# Fitting a minibinder to a bacterial YdhG-like protein

How do you cover a greasy patch that has charges all around its rim? That is the problem posed by this site on a bacterial YdhG-like domain-containing protein. Its helices expose leucine, phenylalanine and methionine, with arginine, aspartate and glutamate close by. A binder has to shield the nonpolar groups from water while leaving the charged ones either solvated or paired.

The target sequence: MSAPVVPADVVLALSRHPARVRKQLLDIRLTIFATASATGGVGPLTETLKWGEPAYLTEKTRSGTTIRLGISKLAPDKAAVFFNCRTNLVENFRAHFADTFDFEGNRALIVPASMPLEETPLALCLRMALTYHRRDNG

The starting binder, 80 residues long: SLLERILSLLSPAQDPILIQMWKLVRDYFRTGKLSEAGYKQAHLEWMKKEGKSEKEIENGLKGFDLMAKRFRKARARAAQ

The two are predicted to dock like this:
Amino acid sequence: MSAPVVPADVVLALSRHPARVRKQLLDIRLTIFATASATGGVGPLTETLKWGEPAYLTEKTRSGTTIRLGISKLAPDKAAVFFNCRTNLVENFRAHFADTFDFEGNRALIVPASMPLEETPLALCLRMALTYHRRDNG
Amino acid sequence: SLLERILSLLSPAQDPILIQMWKLVRDYFRTGKLSEAGYKQAHLEWMKKEGKSEKEIENGLKGFDLMAKRFRKARARAAQ
């Protein structure tokens, strides 16, 4: 597993969260990079801020759609992963994984605090986002 | 991790197959039972709902069977 050193602006953005949520967000960040590395056709990720939140883009390959990390007002004590609401991603995740994740509208997946990420389908959800445009073409 | 192993074994599979395989593997680790027929049927129903052609359905079911076979082989090796 490899991820680049966390950029200073991402460190600062995450520092505003309580330690438990910040730890969750960092673990999800690691999972994003691990999933991208393990999935063919994704290529390098661009890591930046969107409205003060870490965002992950497949700019070089354009294989996927943007993933953002933050918190939801519905559950501010838990990490949230945000997806483009115009995709069918959150709709599909809710249909299949509502026994594991909570959701906010068609925009966010809320990660349980009590379950190790590797016991959840998070990596599969991230793969779907990172290949969103390629699976439609294939 | 479990999901990394699933993704590695199932890397060429389409995402709908991976969803059902994840559930199948999760159930196996929780109960010790493989529910292949049930999750294959779920994949069939999804393809019908999406309007897939008969040829696409046939290929999707073959893809499911291939992934289930890979998981059975991996499980058998781990049991040795």

Every structure and binding effect described here is computed rather than measured. A script chooses the mutations, and each mutant is built on the best design so far, the current lead.

In the starting model, the binder's second helix lays Leu18, Ile19 and Trp22 across the nonpolar patch, while its Asp15, Lys23 and Arg26 meet polar neighbors. The first helix and the loop after it add contacts alongside.

## The second helix and the nonpolar patch

The first mutant carries Leu3Thr and Trp22Met; relative to the starting design, predicted binding deteriorates. The binder's Leu3, in the first helix, normally rests on target Ala123, and Trp22 covers target Phe97, Thr120 and Pro121. The mutant has no reliable bound structure. Both replacements offer less nonpolar surface, a plausible cost, though their effects cannot be separated.

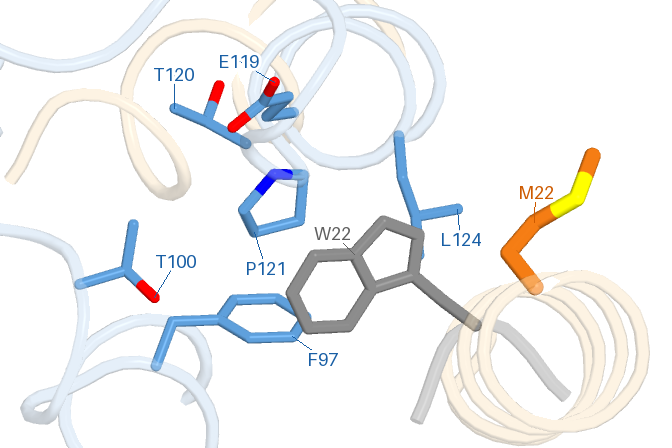
Trp22Met overlaid on the earlier pose near target Phe97, Thr120 and Pro121, with the old side chain gray, the new one orange and target residues blue. Here and below, any dashes link polar atoms that lie close in one sampled model; the description keeps to bonds found in a majority of the models.

For the Leu3Gly, Gln20Phe and Arg26Pro mutant, we'd expect weaker binding than the current lead's. Binder Gln20 only grazes target His96, but Leu3 sits on target Ala123 and Arg26 forms a salt bridge with target Asp99. The new contacts are uncertain. Still, glycine has no side chain to pack, proline has no charge to pair, and both tend to destabilize helices.

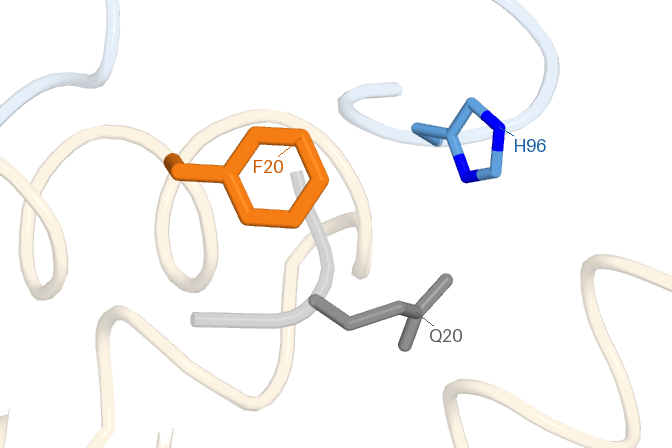
Gln20Phe overlaid on the earlier pose, beside target His96.

Leu18Ala, Ile19Arg and Lys23Met together make a binder predicted to be inferior to the current lead. In the lead, Leu18 meets target Leu124, Ile19 nestles among target His96, Phe97 and Met128, and Lys23 hydrogen bonds to that same histidine. The mutant cannot be placed with confidence. Pushing a charged arginine into a largely nonpolar spot is one likely problem, alongside a shortened leucine and a missing hydrogen bond donor.

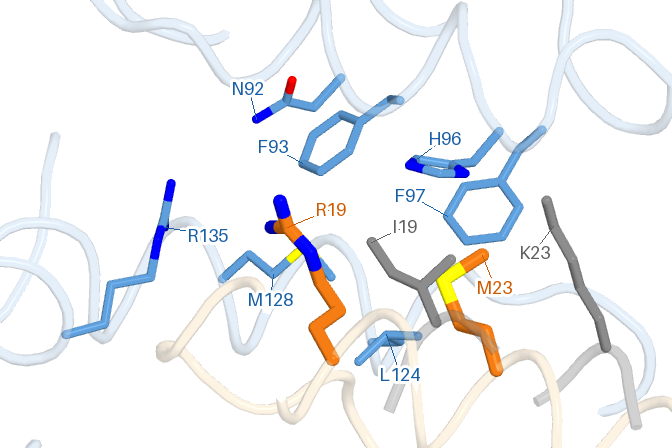
Ile19Arg and Lys23Met overlaid on the earlier pose, near target His96, Phe97 and Met128.

Within the binder, Ser1Phe and Leu18Gln decrease predicted affinity. The original Ser1 lies against target Glu118, and Leu18 against target Leu124. No dependable arrangement emerges for the mutant. Glutamine's amide may be a poor neighbor for leucine, although the bulky ring at the chain's tip could also contribute.

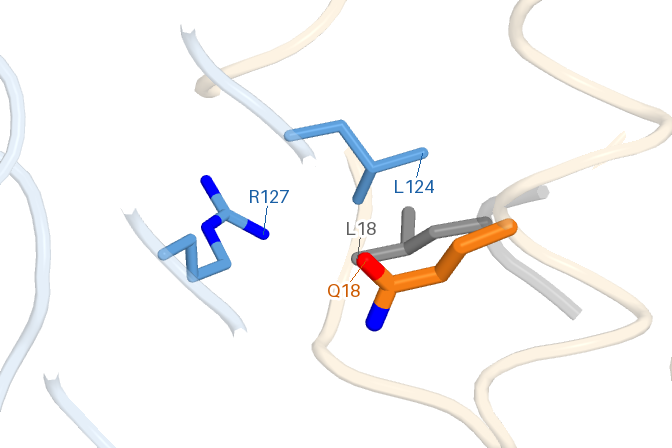
Leu18Gln with target Leu124 and Arg127.

## The loop and its neighboring helices

If Leu10Glu and Lys23Ser are engineered in, the target is predicted to find the binder a looser partner. Binder Leu10, in the loop, just brushes target Arg127, while Lys23 both leans on and hydrogen bonds to target His96. Serine is probably too short to do that job. Glutamate could in principle pair with the arginine, but the mutant's placement is too uncertain to tell. The starting design remains the lead.

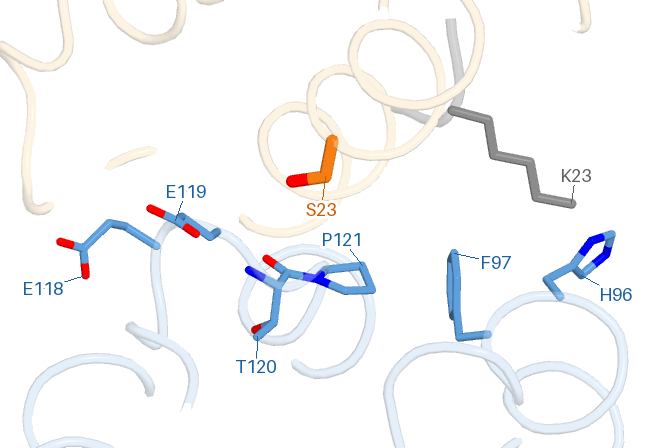
Lys23Ser overlaid on the earlier pose, with target residues including His96 and Phe97.

Where Leu10Phe, Ala13Asp and Gln41Lys are made, predicted affinity climbs sharply, and this mutant becomes the current lead. The binder's loop now hydrogen bonds to target Arg127 through the backbone of Phe10, and gives up the bond from Ala13. Neither Asp13 nor position 41, in the third helix, touches the target steadily.

The whole binder also shifts, bringing its Glu4 onto target Ala38 and its Leu7 onto target Thr35 and Ala38. Better seating of the first helix may explain the gain, but no single mutation can claim it.

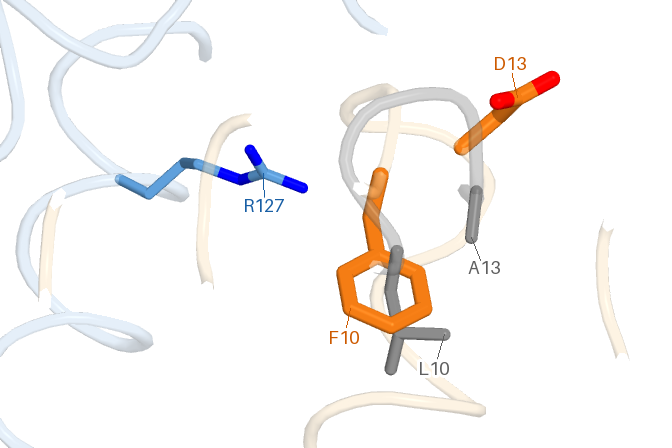
Leu10Phe and Ala13Asp with target Arg127.

Next come Ser8Val and Ser11Asp; predicted binding is essentially unchanged, so the lead stays. In the binder's first helix, Val8 settles against target Ala38, which serine hardly reaches, without evident benefit. Binder position 11 keeps its hydrogen bond to target Arg127, probably because a bond made through the backbone depends little on the side chain.

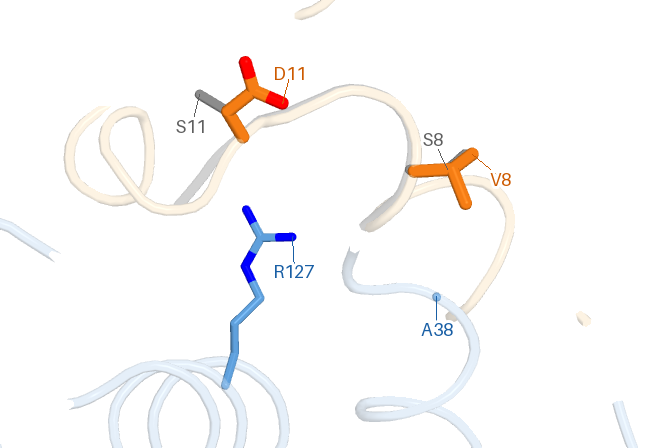
Ser11Asp and Ser8Val with target Arg127 and Ala38.

## The central patch and its charged rim

For the Pro12Gln, Ile19Tyr and Trp22Lys mutant, we'd expect far weaker binding than the current lead's. In the lead, Pro12 rests on target Thr131 and Ile19 fits against target His96, Phe97 and Met128. Binder Trp22 covers target Phe97, Thr120 and Pro121 and hydrogen bonds to the backbone of target Glu119. The mutant yields no trustworthy complex. Tyrosine may crowd its site, while lysine puts a charge where a flat ring used to lie.

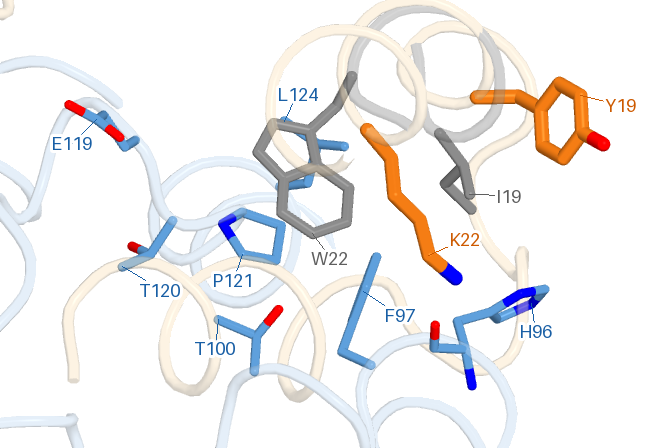
Trp22Lys and Ile19Tyr overlaid on the earlier pose, near target His96, Phe97 and Pro121.

In terms of predicted binding, Leu7Glu, Arg26Ser and Phe71Pro make the binder far inferior to the current lead. The replaced residues sit on different binder helices. Leu7 lies on target Thr35 and Ala38, Arg26 pairs with target Asp99, and Phe71, in the fourth helix, leans on target Glu119. Where the mutant would sit is unclear, but a buried carboxylate, a missing salt bridge and a proline-distorted helix are all plausible costs.

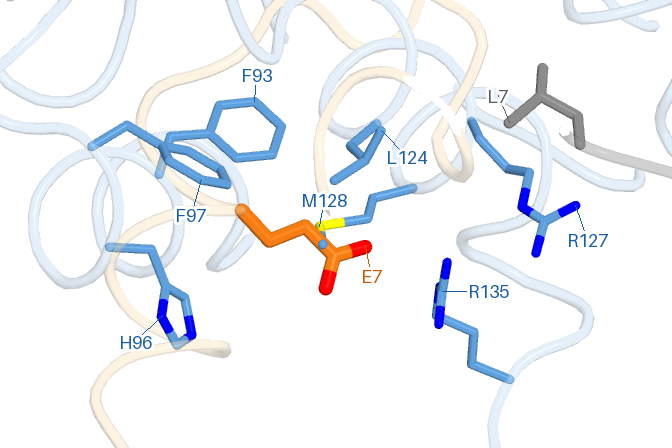
Leu7Glu overlaid on the earlier pose, with target residues including Leu124, Arg127 and Met128.

The Asp15Ile and Arg70Met changes increase the binder's predicted affinity, and both pass into a new lead. Binder Asp15 forms a salt bridge with target Arg127 and touches target Met128, whereas Ile15 spreads across target Leu124, Arg127 and Met128. In the fourth helix, Met70 stays against target Glu118 but lacks arginine's hydrogen bond to its backbone. Binder Ser11 also loses its bond to target Arg127, and Ile19 its contact with target Met128.

Giving up polar contacts can pay, because water competes for them and even arginine has a nonpolar stem to pack against. That may be what happens here, though neither mutation is tested alone.

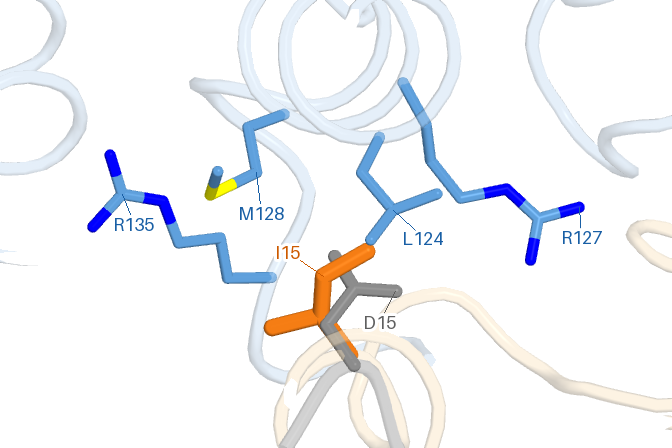
Asp15Ile with target Leu124, Arg127, Met128 and Arg135.

## The first and fourth helices

If Leu7Gln, Phe71Val and Arg75Gln are introduced, the binder is expected to be a looser partner than the current lead. Its Gln7 trades leucine's packing on target Thr35 and Arg127 for hydrogen bonds to both and to the backbone of target Ala123. Val71 and Gln75 still touch target Glu119, but the Arg75 salt bridge is gone. Among other rearrangements, binder Ile19 leaves target Phe97 and Trp22 loses its hydrogen bond. The new polar contacts apparently fail to repay these losses.

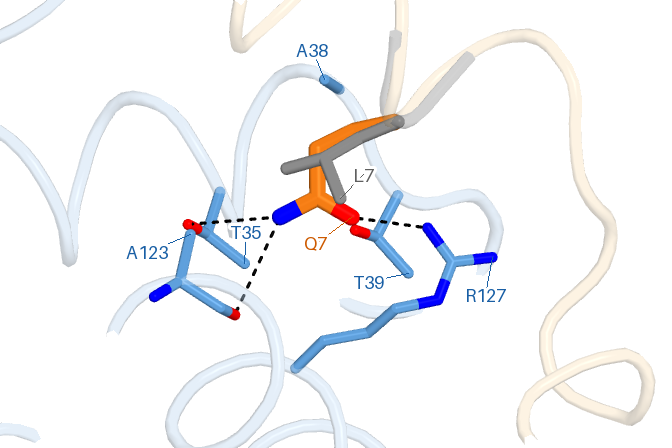
Leu7Gln with target Thr35, Ala38, Ala123 and Arg127.

Where Leu7Ser and Arg77His are made, modelled affinity slips. Binder Ser7 keeps its backbone bond to target Arg127 and still touches target Ala38, but no longer packs against target Thr35 or the arginine. In the fourth helix, His77 gives up arginine's salt bridge to target Glu118. Either loss could matter, although every mutant so far with a polar residue at position 7 has fared worse.

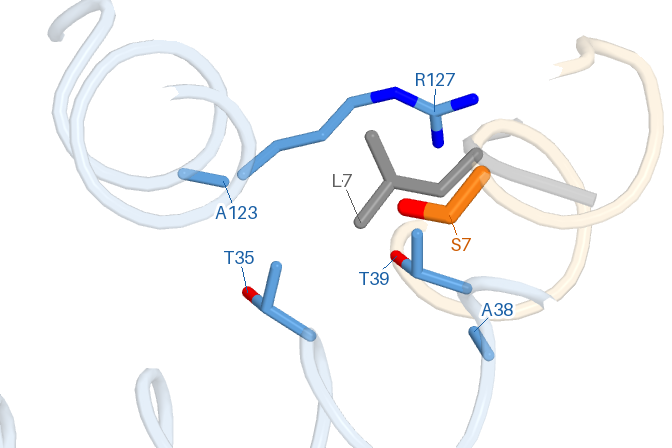
Leu7Ser with target Thr35, Ala38 and Arg127.

## Along the edges of the interface

The next mutant has Asp13Ser and Gln20Phe; predicted binding holds level, and neither is kept. Binder Ser13 makes a glancing approach to target Asp136, where aspartate has no steady partner. Position 20 has no lasting target contact as either glutamine or phenylalanine, so the added ring presumably has nothing to cover.

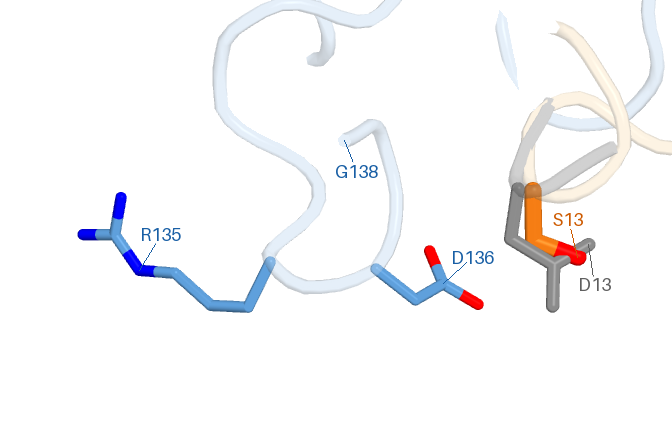
Asp13Ser with target Arg135, Asp136 and Gly138.

For Ser11Leu with Arg75Lys, we'd expect binding on par with the current lead, which stays in place. Binder Leu11 only skims target Arg127, just as serine does. Lys75 preserves both the packing and the salt bridge with target Glu119, suggesting that either long, positive side chain serves. Binder Glu4 loses a hydrogen bond to target Ser37 at no apparent cost.

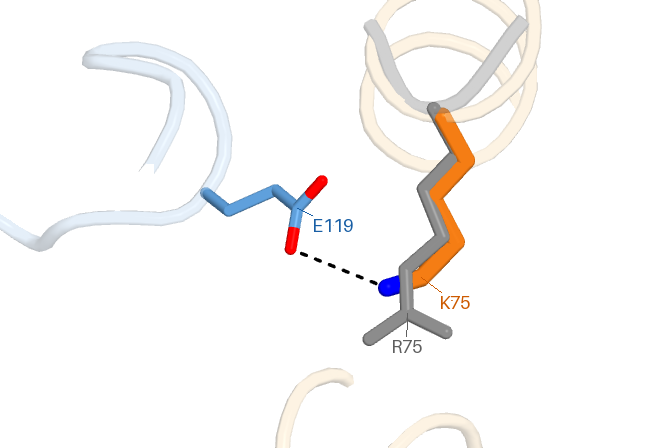
Arg75Lys with target Glu119.

## The binding face of the second helix

Leu18Phe and Trp22Leu make the binder far inferior to the current lead in computed binding. Its Phe18 still meets target Leu124, but Leu22 reaches only target Pro121, losing tryptophan's contacts with target Phe97 and Thr120 and its bond to the Glu119 backbone. Binder Arg26 picks up a bond to that backbone, while Pro12 and Ile15 come away from target Thr131 and Arg127, respectively. Leucine seems too small for position 22, though the larger residue at 18 may also disturb the fit.

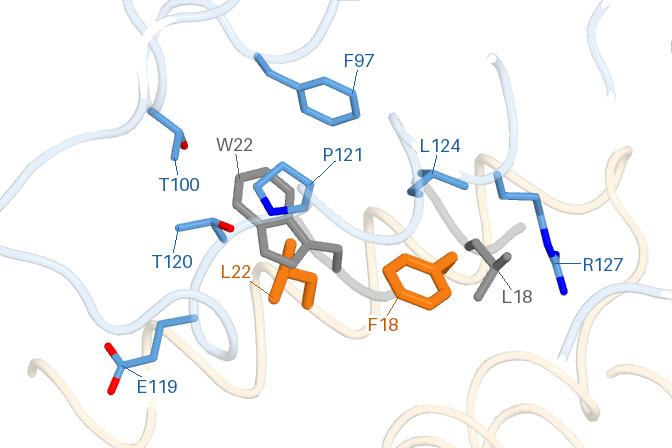
Trp22Leu and Leu18Phe with target Phe97, Thr120, Pro121 and Leu124.

Within the binder, Ile15Met, Trp22Tyr and Glu50Lys leave predicted affinity about the same and are not carried forward. Tyr22 reproduces tryptophan's packing and its hydrogen bond to the backbone of target Glu119, and also reaches target Leu124. Met15 covers the same target residues as isoleucine, and position 50, in the third helix, stays out of contact. An aromatic ring bearing a hydrogen bond donor appears to be what position 22 needs.

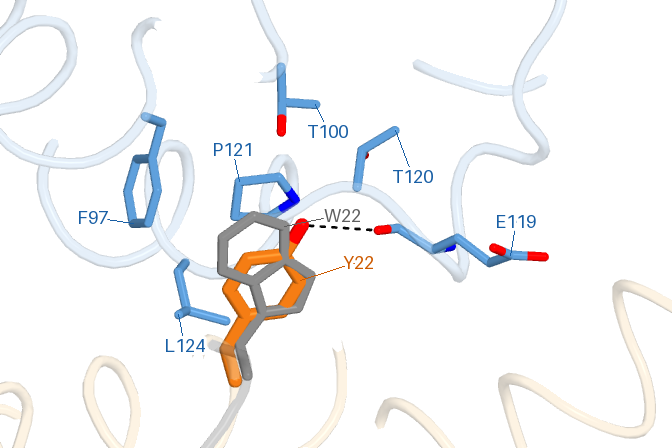
Trp22Tyr with target Phe97, Glu119, Thr120, Pro121 and Leu124.

## Charged positions and their neighbors

If Asp13Lys, Ala42Lys and Glu58Lys are engineered in, the target is predicted to find much the same partner, so the lead stands. Binder Lys13 gains a contact with target Gly138, at the end of the chain. Positions 42 and 58, in the third and fourth helices, have no steady contact before or after. The added positive charge probably lies too far out to matter.

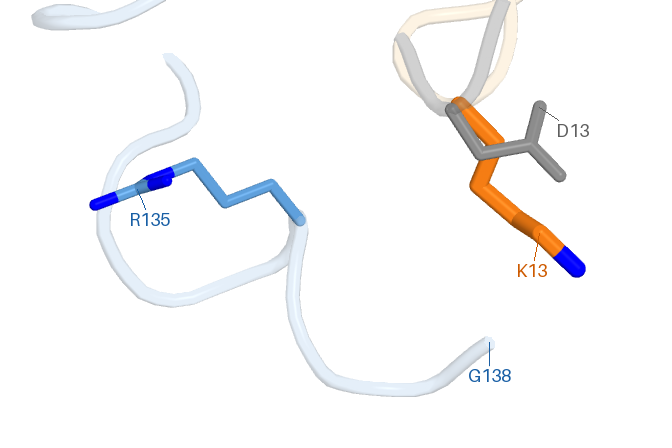
Asp13Lys with target Arg135 and Gly138.

Where Glu4Thr and Arg77Val are made, predicted affinity is preserved, and the lead is unchanged. Binder Thr4 still rests on target Ala34 and Ala38, without glutamate's hydrogen bonds to target Ser37 and the Met1 backbone. Val77 abandons the salt bridge to target Glu118. These polar contacts look dispensable, which points to Leu7Ser as the likelier cause of the earlier decline with Arg77His.

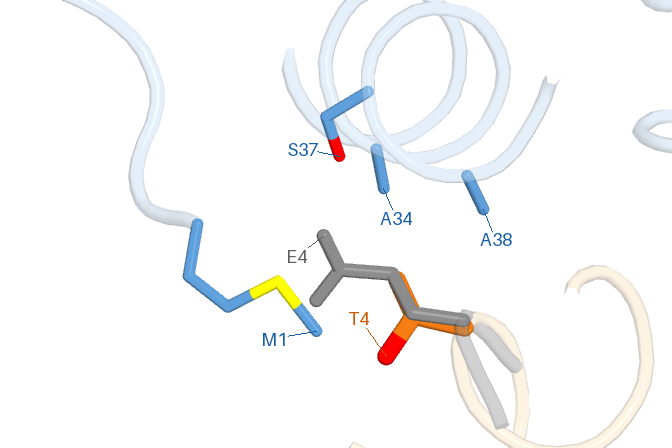
Glu4Thr with target Met1, Ala34, Ser37 and Ala38.

Another mutant pairs Leu18Met with Arg26Lys; relative to the current lead, predicted binding stays about even, and neither is adopted. Binder Met18 takes leucine's place against target Leu124, and Lys26 maintains the salt bridge with target Asp99. Each swap conserves the side chain's character, which likely explains the tolerance.

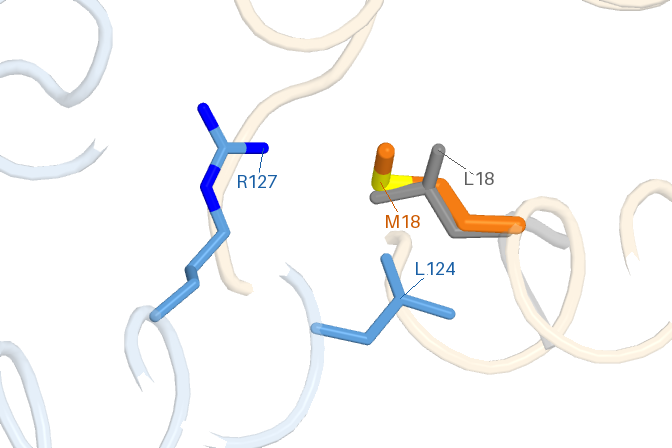
Leu18Met with target Leu124 and Arg127.

## What this target wants from a binder

The best design carries Leu10Phe, Ala13Asp, Asp15Ile, Gln41Lys and Arg70Met. It is predicted to bind far better than the start, through a confidently modelled interface.

Its sequence: SLLERILSLFSPDQIPILIQMWKLVRDYFRTGKLSEAGYKKAHLEWMKKEGKSEKEIENGLKGFDLMAKMFRKARARAAQ

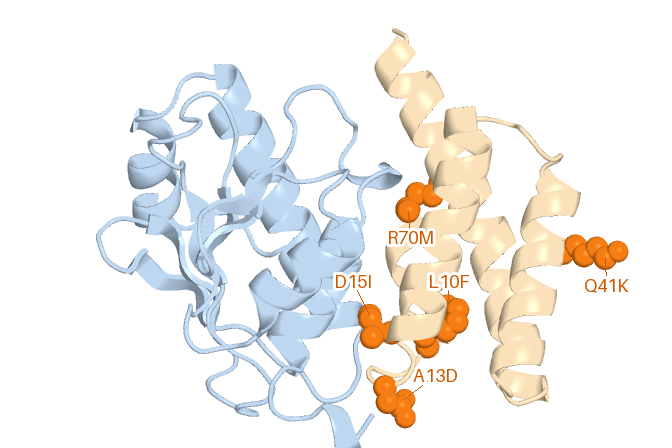
The whole final complex, with the target pale blue, the binder pale orange and side chains that differ from the start as orange spheres.

The predictions favor a nonpolar face on the binder's second helix. Isoleucine or methionine at 15 covers target Leu124, Arg127 and Met128. Leucine or methionine at 18 meets target Leu124, and isoleucine at 19 meets target His96 and Phe97. Position 22 suits tryptophan or tyrosine, which can span target Phe97, Thr120 and Pro121 while hydrogen bonding to the Glu119 backbone.

Around that core, they favor binder Leu7 against target Thr35 and Ala38, and a loop whose backbone engages target Arg127. Arginine or lysine at binder positions 26 and 75 complements target Asp99 and Glu119, respectively, while binder Met70 and Phe71 lie along target Glu118 and Glu119. Binder positions 4, 11, 13, 20 and 77 appear more forgiving.

Because the mutations come in groups, each of these preferences is an inference. Taken together, the predictions argue against polar or charged replacements at binder positions 7, 18 and 19, against losing the aromatic ring at 22, and against putting proline into the contacting helices.